# Designing a minibinder against Cell death in tomato 1

An arginine, with its long arm and positively charged tip, sits in a loop of Cell death in tomato 1, a protein from Pleosporales fungi. Beside it lie a strand that offers backbone hydrogen bonds, a tryptophan and a patch of serines. This site was the target for a 63-residue minibinder.

Target sequence: MQFTTTSAITLLAFASSAAASPLAARQDALQDWQVTDLAVSVPMGRPGSYPWGTLKANITDPNAINLGTSSDGSQMIVPAGSKGVNCEAKWYINGDSPIGRAWPCDATSNGYWFMHVYEGTNGFSSSNFDLKFTRVAEKIHLDTQYKATFEAKGHFDSRGGLGGVCSAGECNWGLLQSKKPFKITPSKV

Starting binder: MSEREIMEAKLKKMGLDYDDVVAAIMIRGVVIVEDKKGKVMYFKEDENGKIKRIKESEVKKYL

Predicted starting complex, target first:
């Protein structure tokens, strides 16, 4: 009979209980975000053509987010599976670009998402760019706002995750089916 | 540079005039181009942006 093993288990359980309580779900490592859709449409600028480029994306955060504990003891949990839907950039193709602006996604119940477009490898084009997604997870309870901000950035180009066709004075790019979901690593800001 | 100018420069690396091209498909660095005479040409772009002509039989190894 191994009393020393039983004593060691009891000590570990007690230490684990004391150490685990204050760091529960709030300290779990973040799972990657999932870009589930990405579509880019740009005209080549023929006279009389529609002069707007568009870039539209959907993203899912599979993480549940613990925003802390309220004064009444409630845990402020934002459920897993928040979605940034219809994150859309739209820019005038003649002399403008989508870079340097925050682009909104559809409203959510527990915060919001937005997107930034950055240059890709050696510049920006409709088939070569970086996207940064920003998520604000938030709850209001007893007149107190709880929130945390996260971001993730990924690279998209026609040599990797994008494929598409240029014809009839227009290019259309999309995230390849074999690359969905396109995973990007989030971090807390 | 405009999207058209970028495409014009890319096609020039392939030895192609933008005004002669009807369609281009781009997937995993493979570029498939049809000209206005119906000729189909195949290219591969590497990580550095260098583009080389390839045979149709070579396309599937990149897809």
């Amino acid at each position: 009979m191994q009393f020393t093993t039983t004593s060691a288990i009891t000590l570990l359980a007690f230490a684990s209980s004391a150490a685990a309580s204050p760091l529960a779900a709030r300290q779990d490592a973040l799972q990657d975000w999932q870009v589930t859709d990405l579509a880019v449409s740009v005209p080549m600028g023929r006279p009389g053509s529609y002069p707007w480029g568009t870039l539209k994306a959907n993203i899912t955060d599979p993480n549940a987010i613990n925003l802390g504990t309220s004064s009444d003891g409630s845990q402020m949990i934002v459920p897993a599976g928040s979605k940034g839907v219809n994150c859309e950039a739209k820019w005038y193709i003649n002399g403008d670009s989508p870079i340097g602006r925050a682009w909104p996604c559809d409203a959510t119940s527990n915060g919001y998402w937005f997107m930034h477009v950055y240059e890709g490898t050696n510049g920006f084009s409709s088939s070569n760019f970086d996207l940064k997604f920003t998520r604000v997870a938030e709850k209001i309870h007893l007149d107190t706002q709880y929130k945390a901000t996260f971001e993730a950035k990924g690279h998209f180009d026609s040599r990797g995750g994008l494929g598409g066709v240029c014809s009839a004075g227009e290019c259309n790019w999309g995230l390849l089916q074999s690359k969905k979901p396109f995973k990007i690593t989030p971090s807390k800001v | 540079m405009s999207e058209r100018e970028i495409m014009e420069a890319k096609l020039k690396k392939m030895g192609l005039d933008y005004d002669d091209v009807v369609a281009a498909i781009m997937i995993r660095g493979v570029v498939i181009v049809e000209d206005k005479k119906g000729k189909v040409m195949y290219f591969k772009e590497d990580e550095n942006g260098k583009i080389k002509r390839i045979k149709e039989s070579e396309v599937k190894k990149y897809l």

All structures and effects on binding described here came from computation, and none was measured.

In the starting model, binder strand 1 paired with the target backbone at Gly164 and Cys166, and the following loop did so at Ser158. Binder helix 1 lay against target Met44, Ser125 and Ser126, while strand 3 met target Arg159. Each design was made from, and compared with, the best so far, called the reference.

## Arg28→Gln

Arg28→Gln was predicted to boost binding. In the loop after strand 1, the binder's arginine had packed against target Leu176, paired with the Ser158 backbone and hydrogen-bonded to Ser178. Glutamine gave up only the Ser178 bond. Removing a positive charge near target Arg159 and Lys179 may have outweighed that loss. This design became the reference.

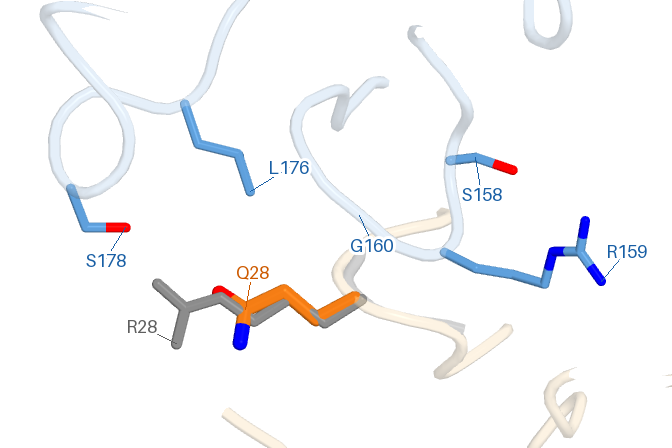
Arg28→Gln near target Ser158, Leu176 and Ser178, with the old side chain gray, the new one orange and target residues blue. The close-ups each come from a single predicted structure, whose polar contacts are dashed; a bond that most other predictions lack is treated as absent in the text.

## Tyr18→Phe

With Tyr18→Phe, the design was expected to be a weaker binder. The loop tyrosine had only grazed target Met44. Phenylalanine, lacking the hydroxyl, packed against it, but binder Glu3 lost its own Met44 contact, possibly a poor exchange. Tyr18 stayed.

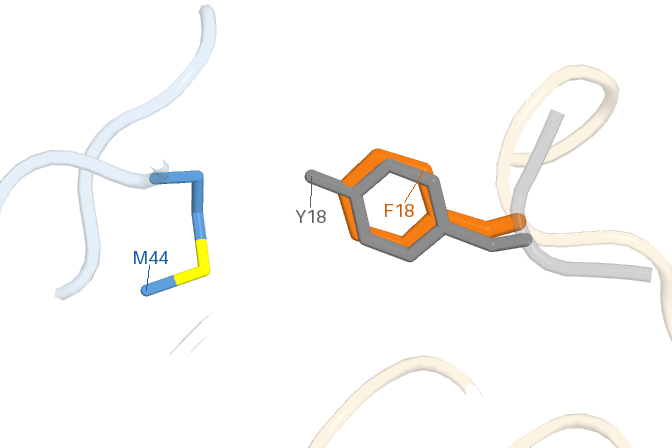
Tyr18→Phe beside target Met44.

## Glu3→Asn and Asp46→Tyr

Together, Glu3→Asn and Asp46→Tyr were predicted to diminish binding sharply. Glu3, in helix 1, had rested against target Val42, Met44 and Ser125 and hydrogen-bonded to Ser126, including its backbone. Asp46, in strand 3, had made a backbone hydrogen bond to target Arg159. The variant gave no reliable model of the complex and was dropped. Asparagine may be too short to replace Glu3, but either substitution could have been responsible.

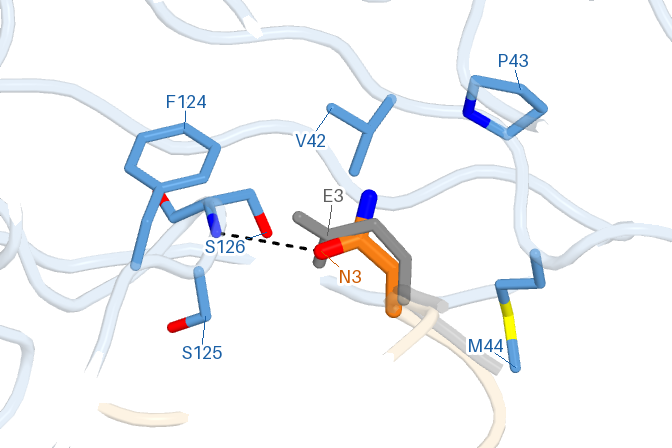
Glu3→Asn among target Val42, Met44, Ser125 and Ser126.

## Glu3→Ser and Val22→Glu

A much weaker binder was expected from Glu3→Ser with Val22→Glu. Serine lacks the reach and charge of Glu3, while Glu22 put a charge on strand 1 where valine had skimmed target Cys166, Ser167 and Ala168. No dependable binding arrangement emerged, leaving the two effects unresolved, and neither substitution was kept.

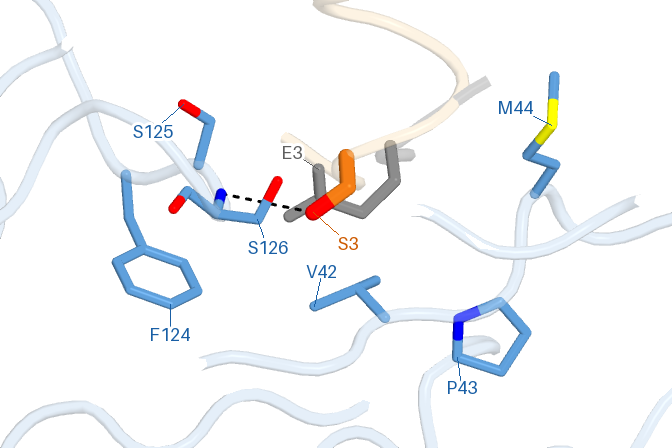
Glu3→Ser with target Val42, Met44, Ser125 and Ser126.

## Ala23→Gln

Ala23→Gln was predicted to diminish binding. The strand 1 alanine had made only light contact with target Cys166 and Ser167, whereas glutamine packed against Val165 and Ser167. The added contact did not explain the decline, though a larger polar group might be awkward beside the paired strands. Alanine was retained.

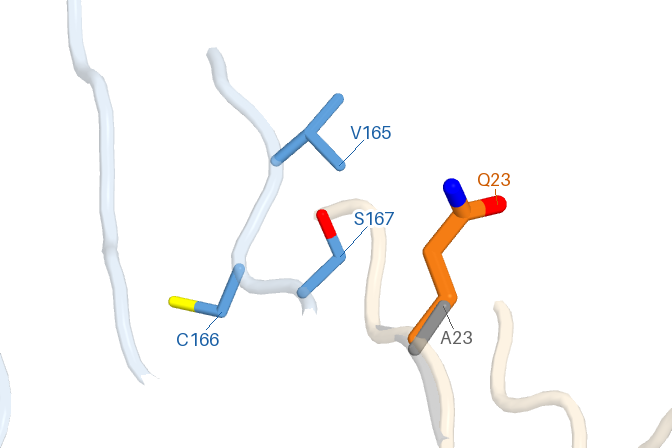
Ala23→Gln alongside target Val165, Cys166 and Ser167.

## Gly49→Glu

Gly49→Glu, in strand 4, gave what was expected to be a stronger binder. Glycine had brushed target Arg159, and glutamate extended that light contact to Thr121 and Asn122. Meanwhile, binder Glu45 formed a salt bridge with Arg159, and Glu47 lost its backbone bond to it. Extra negative charge near the arginine plausibly helped, as might replacing a flexible glycine in a strand. This became the new reference.

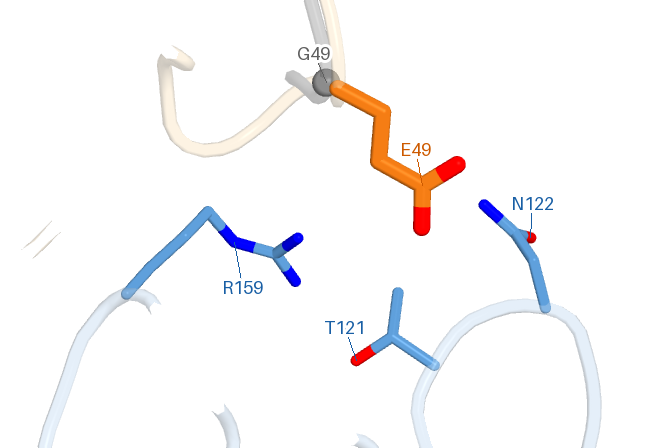
Gly49→Glu near target Thr121, Asn122 and Arg159.

## Glu45→Gly

A steep drop in binding was predicted for Glu45→Gly. The strand 3 glutamate had both packed against target Arg159 and paired with its charge, whereas glycine hardly reached it. Losing that side chain probably left the arginine poorly held, and glycine may also have loosened the strand. Glu45 stayed.

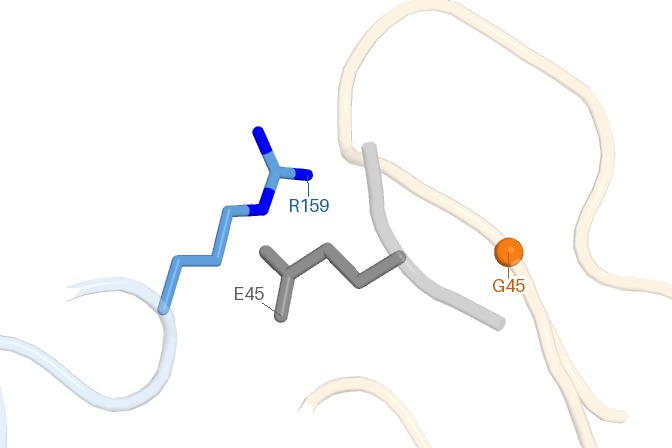
Glu45→Gly beside target Arg159.

## Tyr18→Phe and Glu47→Asp

Combining Tyr18→Phe with Glu47→Asp was expected to make a weaker binder. Phe18 grazed target Met44 and Ala168, and either acid at loop position 47 only brushed target Arg159. Binder Glu3 shifted, gaining target Cys171 and losing Ser125. The result echoed Phe18 alone, although a contribution from Asp47 could not be excluded. The reference was unchanged.

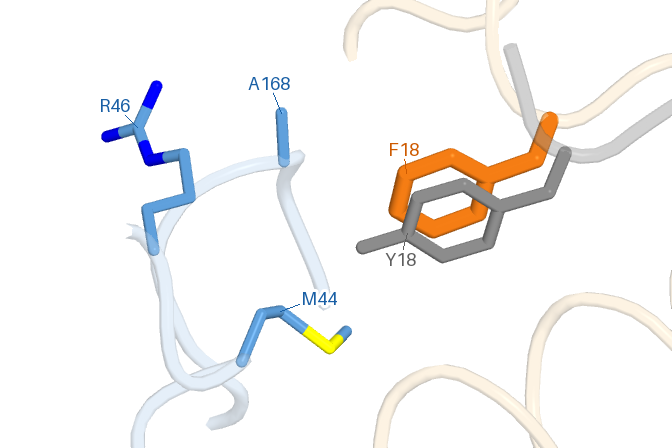
Tyr18→Phe with target Met44, Arg46 and Ala168.

## Met26→Phe and Glu47→Tyr

Met26→Phe and Glu47→Tyr were jointly predicted to boost binding. On strand 1, phenylalanine kept methionine's backbone pairing with target Gly164 and its packing against Trp173, and also reached Cys166. A flat aromatic ring is a plausible fit for that nonpolar surface. Tyr47 packed against target Arg159 and made hydrogen bonds involving Arg159 and the Gly160 backbone, while binder Asp46 regained its bond to Arg159.

In exchange, Glu45 lost its salt bridge, and binder Met7 and Ile25 stopped packing against target Cys166 and Val165, respectively. This comparison could not divide the credit, and both substitutions entered the reference.

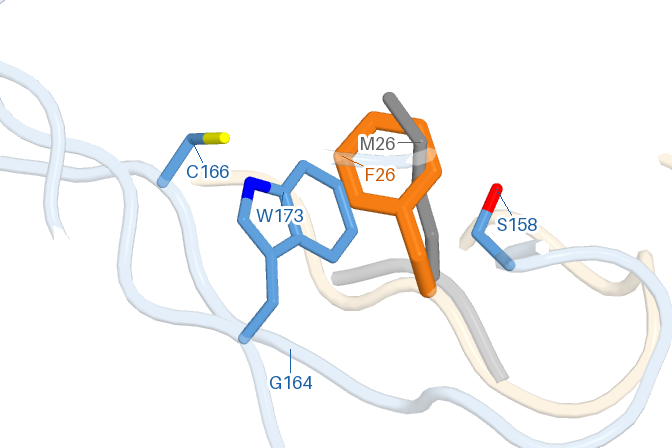
Met26→Phe among target Gly164, Cys166 and Trp173.

## Tyr47→Asp

Tyr47→Asp was predicted to leave binding about the same. Aspartate gave up tyrosine's packing and hydrogen bonds at target Arg159 and Gly160. Backbone bonds from binder Gln28 and Asp46 also disappeared, but the Glu45 salt bridge returned, perhaps compensating. The apparent dispensability of tyrosine suggested that Phe26 had supplied much of the preceding gain. With nothing gained here, Tyr47 remained.

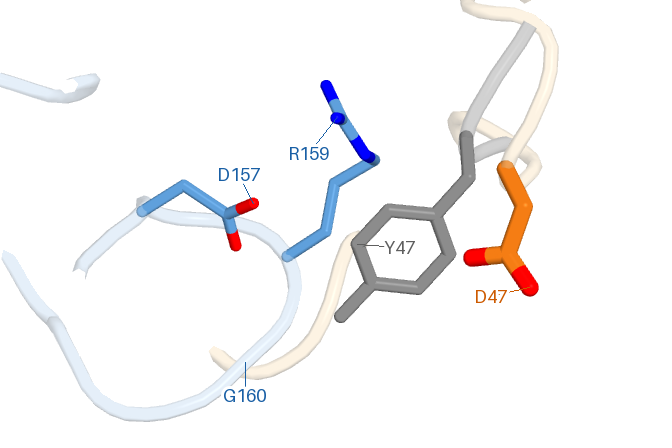
Tyr47→Asp near target Asp157, Arg159 and Gly160.

## Gln28→Ser

The Gln28→Ser design was expected to be neither a stronger nor a weaker binder. Serine replaced the backbone bond to target Ser158 and the packing against Leu176 with glancing contacts, while binder Ile25 regained target Val165. Two neutral residues had thus fared alike, supporting the idea that arginine's charge or bulk had been a liability. Gln28 was kept.

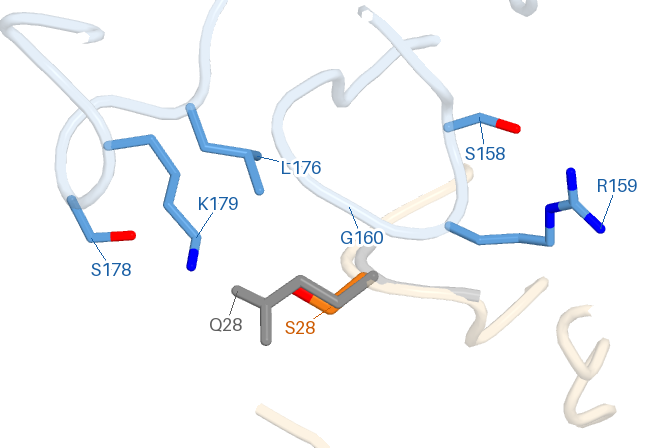
Gln28→Ser with target Ser158, Arg159, Leu176 and Lys179.

## Val22→Thr

Little change in binding was predicted for Val22→Thr. Both side chains merely skimmed target Cys166, Ser167 and Ala168. Threonine has valine's branched shape and also suits a strand, which probably made the swap easy to absorb. The reference kept valine.

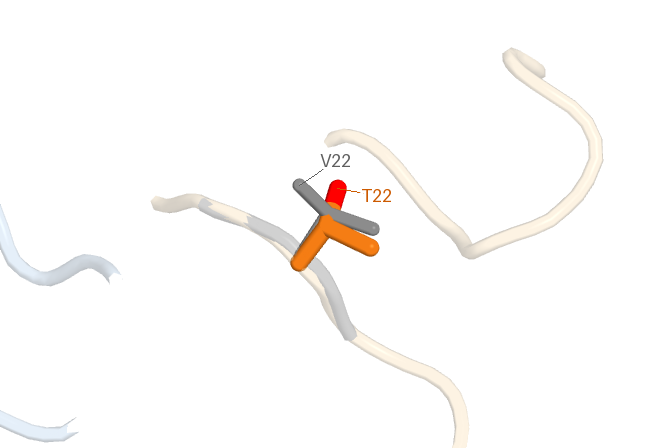
Val22→Thr, with no target residue close enough to be drawn.

## Glu45→Ala

Glu45→Ala was expected to produce a far weaker binder. Alanine lost glutamate's packing against target Arg159 and made no persistent target contact. Binder Gln28 and Gly29 also lost their pairing with target Ser158, and Tyr47 its bond to the Arg159 backbone. Since this reference had no Glu45 salt bridge, the long side chain itself seemed to support the target loop, consistent with the glycine result. The substitution was discarded.

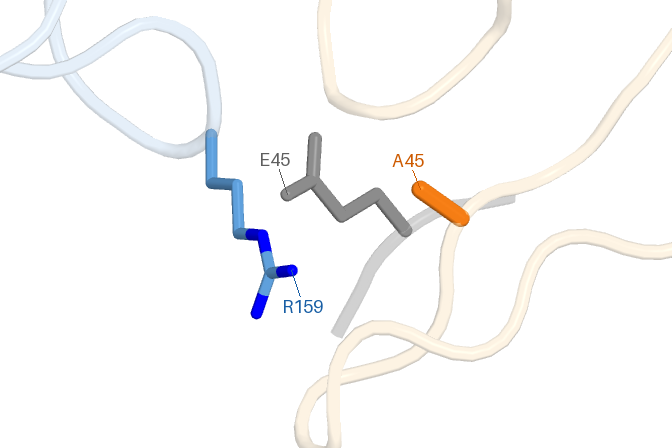
Glu45→Ala beside target Arg159.

## Glu3→Arg and Glu45→Asp

The pair Glu3→Arg and Glu45→Asp was predicted to diminish binding greatly. The first reversed the charge that had faced target Ser126, and the second shortened the side chain that had lain against target Arg159. The complex could not be modelled with confidence, so neither could be singled out. Both glutamates stayed.

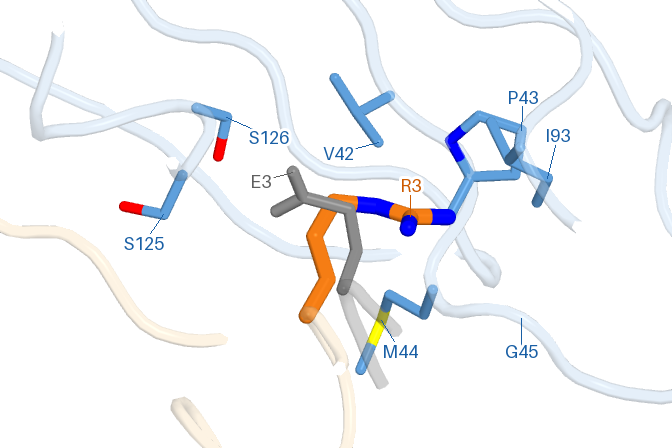
Glu3→Arg among target Val42, Met44, Ser125 and Ser126.

## Phe26→Met and Gly29→Val

Phe26→Met with Gly29→Val was expected to be a much weaker binder, and its placement on the target was uncertain. The ring against target Cys166 and Trp173 was gone, and a branched residue replaced the loop glycine that had paired with target Ser158. Because earlier references had accommodated Met26, suspicion fell mainly on valine, which cannot adopt many of glycine's backbone angles. Neither was adopted.

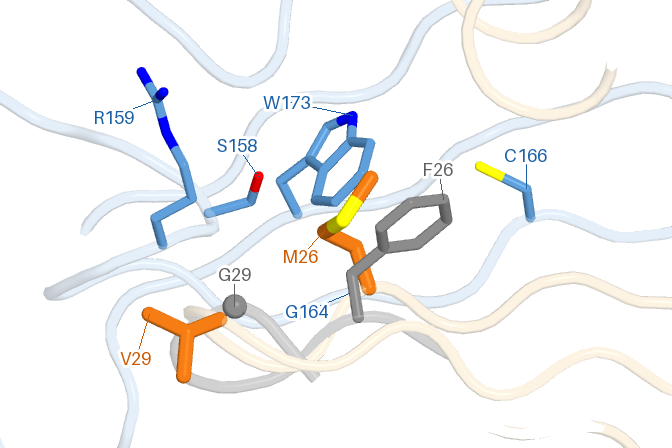
Phe26→Met and Gly29→Val laid onto the reference pose, with target Ser158, Arg159, Cys166 and Trp173.

## Ala24→Arg and Phe26→Met

For Ala24→Arg with Phe26→Met, the prediction was a large loss of binding, with no trustworthy pose. These strand 1 residues had paired with the target backbone at Cys166 and Gly164, respectively. A bulky, charged arginine may have kept the strands apart, though its effect was not separated from the loss of the Phe26 ring. The reference stood.

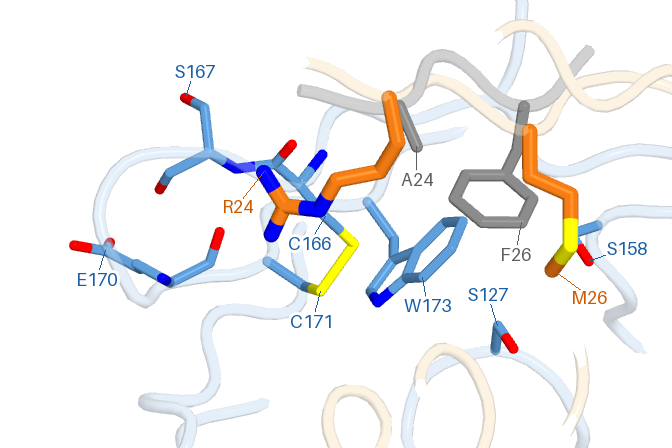
Ala24→Arg and Phe26→Met laid onto the reference pose, with target Cys166, Glu170, Cys171 and Trp173.

## Met7→Gln

Met7→Gln was predicted to diminish binding severely. The helix 1 methionine had lightly touched target Met44, Cys166 and Cys171, and glutamine packed against them more closely. Binder Ile25 regained target Val165, but Glu3 lost its packing against target Ser125 and Ser126. A polar amide was probably ill suited to this sulfur-rich, nonpolar patch and may have shifted the helix. Met7 was retained.

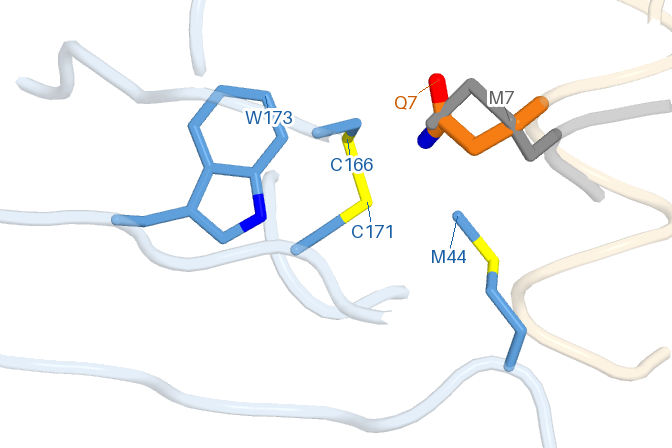
Met7→Gln among target Met44, Cys166, Cys171 and Trp173.

## The resulting design

The best design overall carried Met26→Phe, Arg28→Gln, Glu47→Tyr and Gly49→Glu. It was expected to be a far stronger binder than the start, and its interface was modelled with confidence. In that model, Glu49 hydrogen-bonded to target Asn122.

Final binder: MSEREIMEAKLKKMGLDYDDVVAAIFIQGVVIVEDKKGKVMYFKEDYNEKIKRIKESEVKKYL

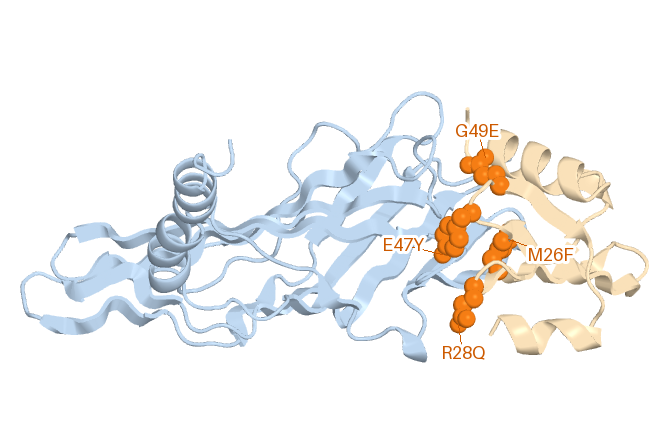
The whole final complex, with the target pale blue, the binder pale orange and side chains that differ from the start as orange spheres.

## What this target wants from a binder

The predictions favored backbone pairing from binder positions 24, 26 and 29 to target Cys166, Gly164 and Ser158. The preferred side chains there were a small alanine at 24, an aromatic ring at 26 against target Trp173, and glycine at 29, although none was tested alone.

Around target Arg159, they favored the full length of glutamate at binder position 45, glutamate over glycine at 49, and a neutral residue over arginine at 28. Position 47 accepted tyrosine or aspartate. In helix 1, they favored nonpolar Met7 and, less certainly, Glu3 against target Ser126, since Glu3 was only ever replaced alongside another residue.

The changes to avoid, by these predictions, were trimming Glu45, placing glutamine at 7 or 23, and removing the hydroxyl of Tyr18. In those last three cases, closer packing came with weaker predicted binding, so added contact alone was a poor guide.